A lysine on a helix of proteasome assembly chaperone 3, here from birds (Neognathae), places a positive charge among the hydrophobic and polar side chains of the site this nanobody faces. The structures below are predicted, and every verdict on binding is inferred from them, with nothing measured.

The target's sequence is: MAASPIVPSKRREEAVRGVRTEVVCTAFSNSILVVVTQYGKMGTLVYVDPDTVGDNIGRPSLSTKVLLGKDEPLVHVCAKNLVAFVSQEAGNKPVLLAMALKDKTMEGIQALREVIRSCQVW

The starting nanobody is: QGQLVESGGGLVQPGGSLRLSCADAGDHFKNMSMAWYRQAPGKERELVARIAADGRADYADFVKGRFTISRDNAKSTLYLQMNSLKPEDTAMYYCARSEYYELTDNVDYWGQGTRVTVSA

Predicted starting complex, target first:
Amino acid sequence: MAASPIVPSKRREEAVRGVRTEVVCTAFSNSILVVVTQYGKMGTLVYVDPDTVGDNIGRPSLSTKVLLGKDEPLVHVCAKNLVAFVSQEAGNKPVLLAMALKDKTMEGIQALREVIRSCQVW
Amino acid sequence: QGQLVESGGGLVQPGGSLRLSCADAGDHFKNMSMAWYRQAPGKERELVARIAADGRADYADFVKGRFTISRDNAKSTLYLQMNSLKPEDTAMYYCARSEYYELTDNVDYWGQGTRVTVSA
Repeated sequence: MAASPIVPSKRREEAVRGVRTEVVCTAFSNSILVVVTQYGKMGTLVYVDPDTVGDNIGRPSLSTKVLLGKDEPLVHVCAKNLVAFVSQEAGNKPVLLAMALKDKTMEGIQALREVIRSCQVW
Repeated sequence: QGQLVESGGGLVQPGGSLRLSCADAGDHFKNMSMAWYRQAPGKERELVARIAADGRADYADFVKGRFTISRDNAKSTLYLQMNSLKPEDTAMYYCARSEYYELTDNVDYWGQGTRVTVSA
């Protein structure tokens, strides 16, 4: 009888809307690591923090900080849309996201979320 | 922050119409959801209408088909067509932008507002 992993992790590779995609989700005690790549590379590293309170009506907001890579507005949009649900479902844990996306459309992001969900470790 | 500029407000008689515009100078308008909120004197700010990046919209119950939210992604502009205006529609109207593709209650940026007054 093997002990449960201290750091649960799941990996999926599949074609998403015609694009070869790799996803890894790993649960640490205080955070979730999500890797989503369509280039076979780690890409941009983004810290997604649920502890920020913005000008939102009645709900906490997420903030995003680029830790490594080029800081562009679309990176923040993609990061929030990819992993906001991960942070929320994990009990408002921060998410460390490594992403290298070819498809940044709404439809592409929606499809990627389903692959991330198939790698649920929270 | 405040790169949202509303216009089109003014004084109008009951039953009249106004078209509000919100120019968004920020990047990637087409990837963001947008909304109109309003605040009447002495009241809390309330949602009027929301529109997702793909154009799907919903409305507060009090709108009852009188207002139409729309967006022009080529011009980075949000609109609110307001018809059959009533005195109770008198308020400051605010444009709101969220860094989400889908409809959301989260607001990341607020405009300064445009005043609408409906009176005889």

Numbering runs sequentially along each chain and follows no antibody scheme. The lysine is target K80, which shares its helix with V77 and N81. Another helical stretch of the target carries M106, I109, Q110 and R113, and a loop supplies D55 to R59.

## Step 1: Y100->T

How does Y100->T, in the binder's CDR3, look for binding? Very poor: predicted binding deteriorates sharply. The tyrosine only grazes target L62, K80, N81 and A84, yet with threonine the nanobody cannot be placed reliably. A short, partly polar side chain may cover too little of this patch.

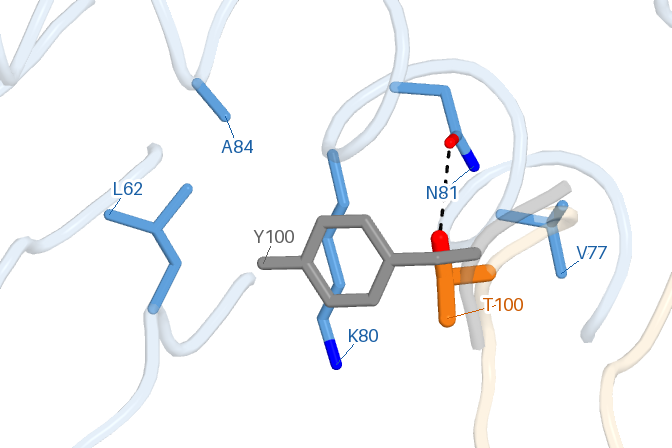
Y100->T near target L62, K80, N81 and A84, with the old side chain gray, the new one orange and target residues blue. Throughout, dashed lines are the polar contacts of just the one model drawn; only those that persist from model to model count as bonds in the text.

## Step 2: E102->D

True or false: with E102->D, the binder no longer binds as well as the running best, still the starting design. True, it is predicted to bind far less well. This CDR3 glutamate rests against target M106, hydrogen-bonds to Q110 and forms a salt bridge with R113. Aspartate keeps the charge but yields no dependable pose, perhaps because it is one carbon too short.

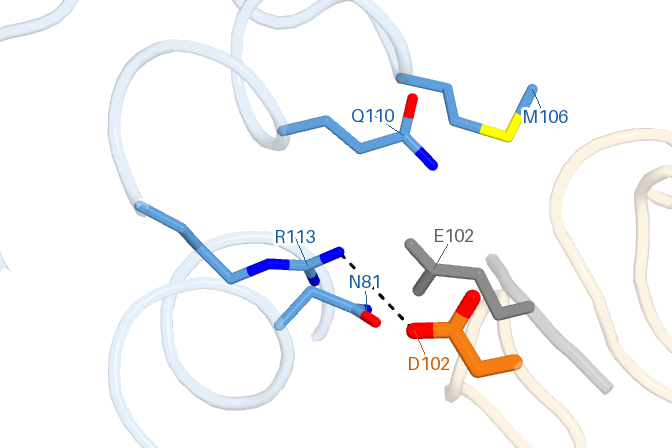
E102->D beside target M106, Q110 and R113.

## Step 3: D105->Q

Would D105->Q hurt the binder's grip? No, predicted binding holds steady. The CDR3 aspartate brushes target R59, and glutamine brushes both N56 and R59. Such light contact seems to make the charge dispensable, but with no clear gain the aspartate stays.

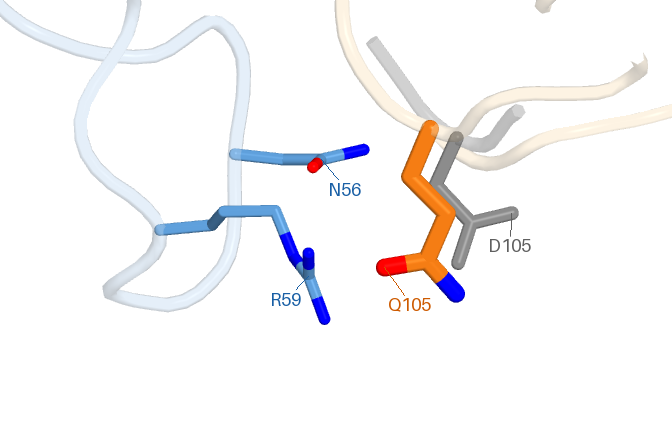
D105->Q beside target N56 and R59.

## Step 4: V107->Y

How does V107->Y look for binding? Poor: modelled binding weakens. The CDR3 valine makes a backbone hydrogen bond to target N56. Tyrosine could in principle do the same, but its complex is uncertain, so its bulk may disturb the fit.

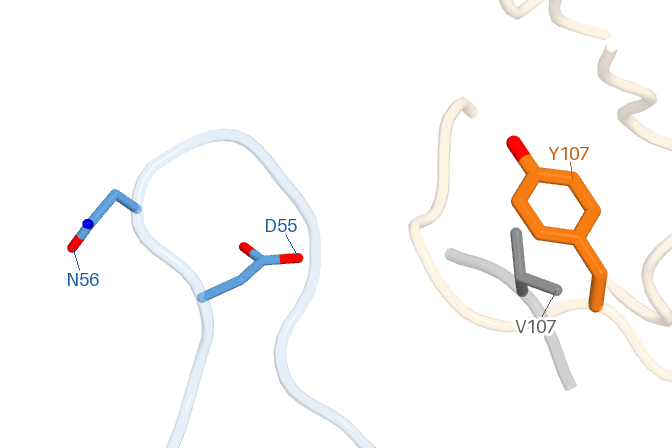
V107->Y beside target D55 and N56.

## Step 5: Y100->N

True or false: Y100->N falls short of the running best. True, and by a wide predicted margin. Tyrosine's light contacts around target K80 and N81 give way to an unsettled pose. As with threonine, a small polar side chain seems to offer too little nonpolar surface.

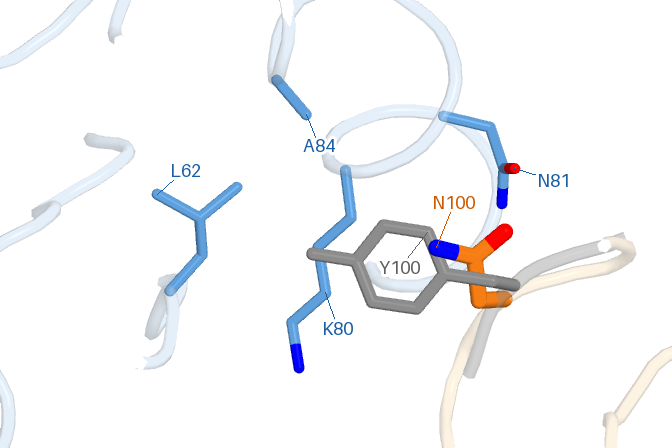
Y100->N near target L62, K80, N81 and A84.

## Step 6: Y100->L

Would Y100->L loosen the binder's hold? No, it improves predicted binding and becomes the running best. Leucine settles against target K80 and N81, which tyrosine only skimmed, plausibly because its hydrocarbon suits the nonpolar stem of the lysine.

The interface also shifts elsewhere. Binder Y101 gains contact with target Q110, and binder N106 hydrogen-bonds to the backbone of target L62. Meanwhile binder H28, N31 and D54 lose their packing against target P73, L74 and M106, respectively.

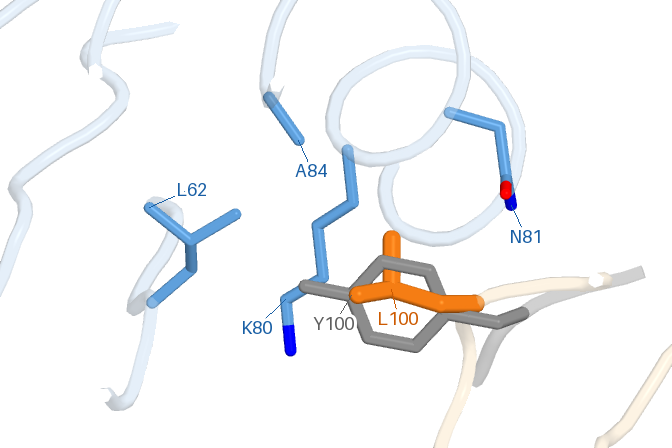
Y100->L near target L62, K80, N81 and A84.

## Step 7: E102->R

What is the outlook for E102->R? Very poor: computed binding drops steeply. Glutamate bonds to target Q110 and R113, whereas the arginine variant has no trustworthy pose. Reversing the charge probably turns attraction to R113 into repulsion.

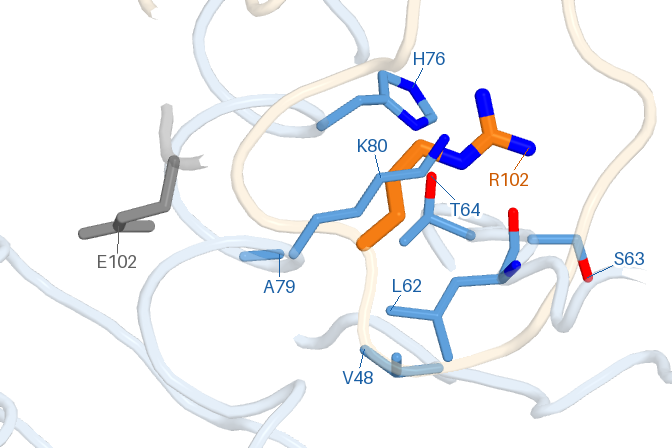
E102->R, laid onto the earlier design's pose, with target L62, H76 and K80 among the residues drawn.

## Step 8: L100->Q

True or false: L100->Q binds less well than the running best. True, far less well in the prediction. Leucine's fit against target K80 and N81 is replaced by no convincing arrangement. Glutamine is similar in size but polar, which suggests that this position needs hydrophobic character as well as reach.

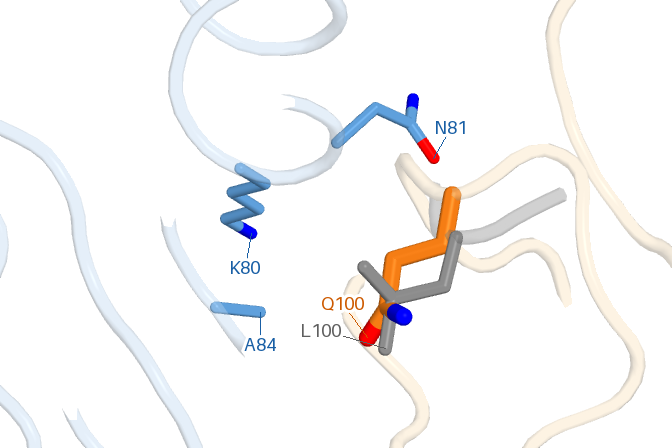
L100->Q beside target K80, N81 and A84.

## Step 9: K30->E

Would K30->E, in CDR1, hurt the grip? No, predicted binding improves, and E30 joins L100 in the running best. Neither side chain holds a lasting contact with the target, so contacts do not explain the gain. A longer-range effect of the charge is one possibility.

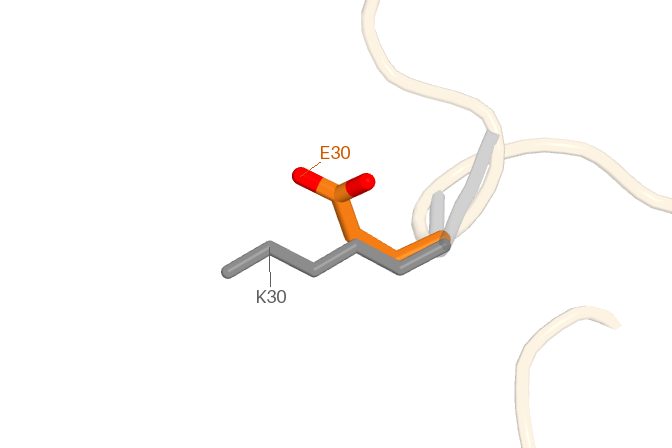
K30->E, with no target residue close enough to be drawn.

## Step 10: Y101->M

How does Y101->M look for binding? Very poor: it is predicted to be much weaker. The CDR3 tyrosine lies against target N81, M106, I109 and Q110 and makes a backbone hydrogen bond to N81. With methionine the placement becomes doubtful, suggesting that a slim, flexible chain cannot replace the broad ring.

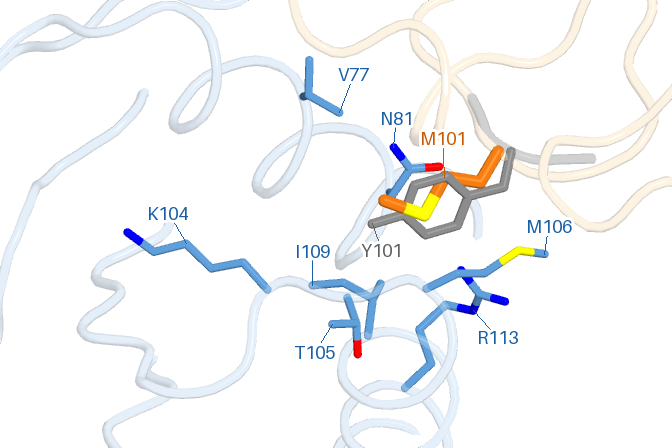
Y101->M among target V77, N81, M106 and I109.

## Step 11: A53->G

True or false: A53->G, in CDR2, leaves the binder behind the running best. True, far behind in computed binding, with no reliable pose. Alanine only just reaches target M106, too little contact to explain the loss. Glycine may instead make the loop too flexible.

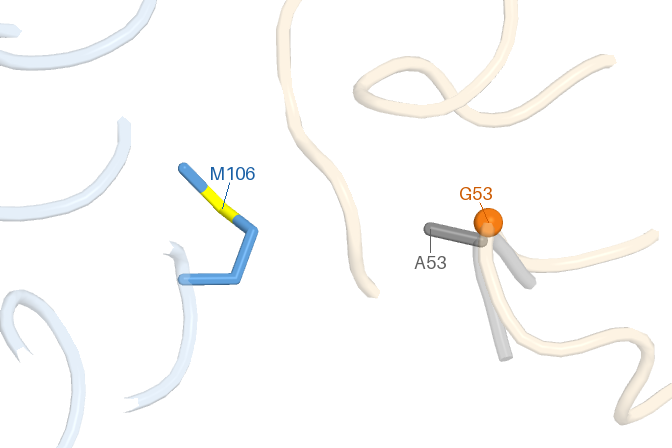
A53->G near target M106.

## Step 12: D108->Q

Would D108->Q weaken the binder's hold? Yes, greatly, according to the prediction. The CDR3 aspartate forms a salt bridge with target K80, while neutral glutamine finds no steady partner. Binder Y101 trades target Q110 for V77, binder E99 loses target V77, and binder N106 loses its bond to target L62. The charge pair may therefore help position the whole loop.

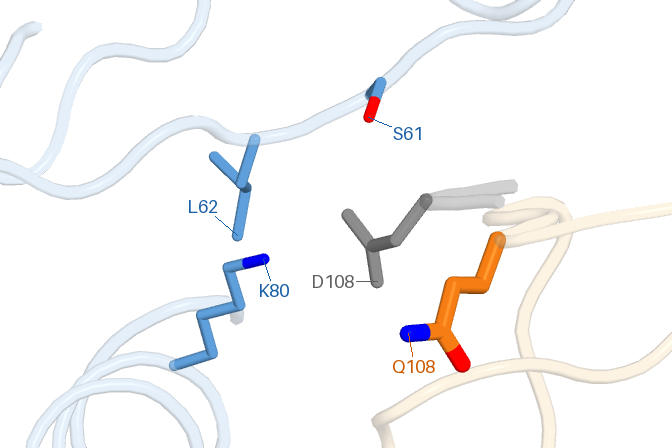
D108->Q beside target S61, L62 and K80.

## Step 13: D108->A

How does D108->A fare? Badly: modelled binding falls a long way. Alanine cannot form the salt bridge with target K80, and no clear pose emerges. Both a larger and a smaller neutral residue do poorly here, which points to the charge as the important feature.

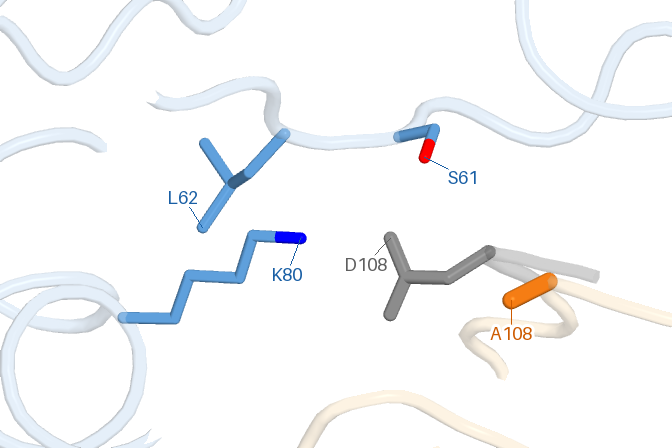
D108->A beside target S61, L62 and K80.

## Step 14: N31->L

True or false: with N31->L, the binder no longer matches the running best. False; it is predicted to bind better, and L31 is carried forward. The CDR1 asparagine merely skirts target L74, V77 and M106. Leucine nestles against V77 and M106, and binder D27 gains contact with target P73. Matching a hydrophobic patch with a hydrophobic side chain is the likely benefit.

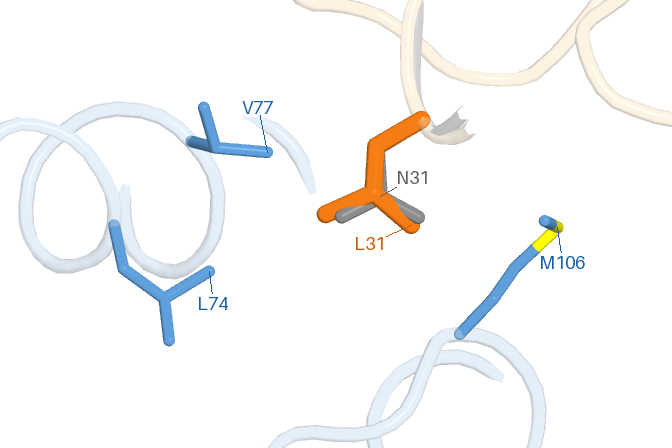
N31->L near target L74, V77 and M106.

## Step 15: Y101->I

Would Y101->I hurt the grip? Yes, it is expected to weaken it severely. Isoleucine keeps the backbone bond to target N81 and the packing against N81, M106 and I109, but misses Q110. Binder D27 and E99 also stop packing against target P73 and K80, respectively, and binder N106 loses its bond to target L62. As with methionine, being hydrophobic seems insufficient without tyrosine's shape and reach.

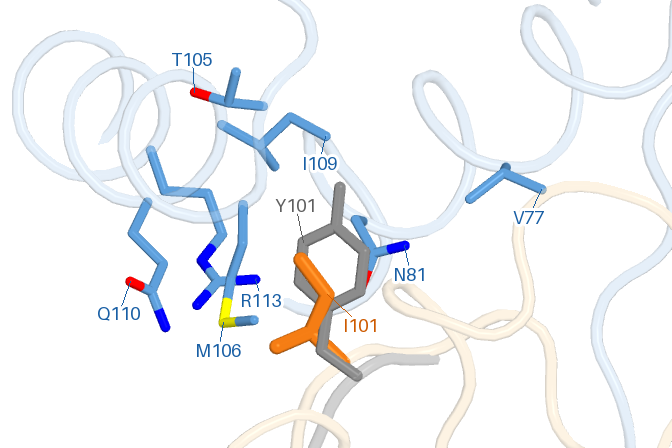
Y101->I among target N81, M106, I109 and Q110.

## Step 16: E30->F

How does E30->F look for binding? Very poor: predicted binding declines sharply. Both residues only brush target M106, but binder D27 loses its packing against target P73, as does binder E99 against target K80. Since glutamate outperforms both lysine and phenylalanine, its negative charge may help indirectly.

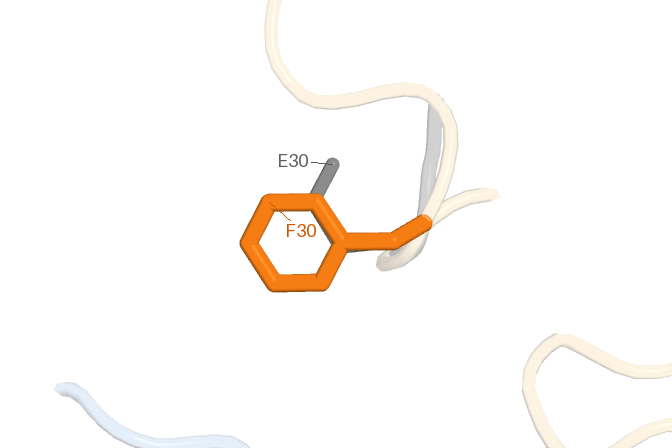
E30->F, with no target residue near enough to appear.

## Step 17: D27->N

True or false: D27->N, in CDR1, binds less well than the running best. False; predicted binding is about the same, and the aspartate stays. Both side chains lean on target P73, a contact that apparently depends on their similar shape more than on charge.

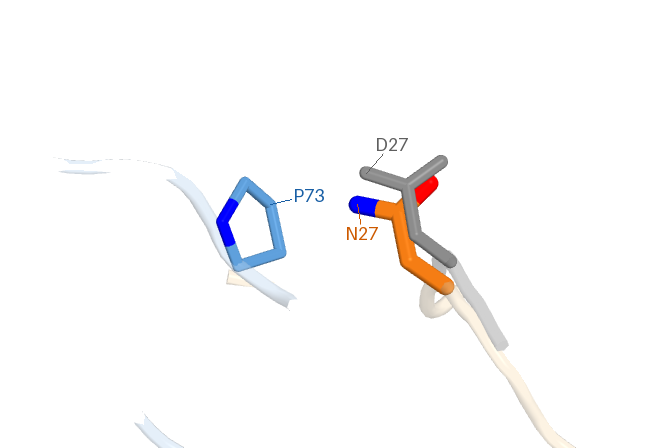
D27->N beside target P73.

## What this target wants

The best design overall combines Y100->L, K30->E and N31->L. It is predicted to bind far better than the start, and its interface is modelled with confidence.

Its sequence is: QGQLVESGGGLVQPGGSLRLSCADAGDHFELMSMAWYRQAPGKERELVARIAADGRADYADFVKGRFTISRDNAKSTLYLQMNSLKPEDTAMYYCARSELYELTDNVDYWGQGTRVTVSA

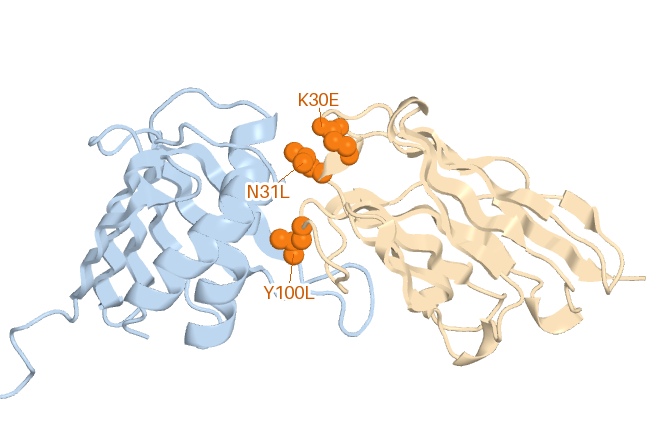
The final complex, with the target pale blue, the binder pale orange and the side chains that differ from the start as orange spheres.

The predictions favor an interface carried by CDR3. Acidic binder residues E99 and D108 pair with target K80, while binder L100 supplies nonpolar packing against K80 and N81. Binder Y101 spreads its ring between target N81, M106, I109 and Q110, and binder E102 has the charge and length to engage target Q110 and R113. In CDR1, the predictions favor leucine at 31, facing target V77 and M106, and glutamate at 30, for reasons the contacts leave open.

Binder positions 27 and 105 each tolerate the amide tried in place of aspartate. Elsewhere in the binder, the predictions argue against small or amide side chains at 100, replacing the ring at 101, shortening or reversing the acid at 102, and neutralizing 108. They also disfavor tyrosine at 107, phenylalanine at 30 and glycine at 53.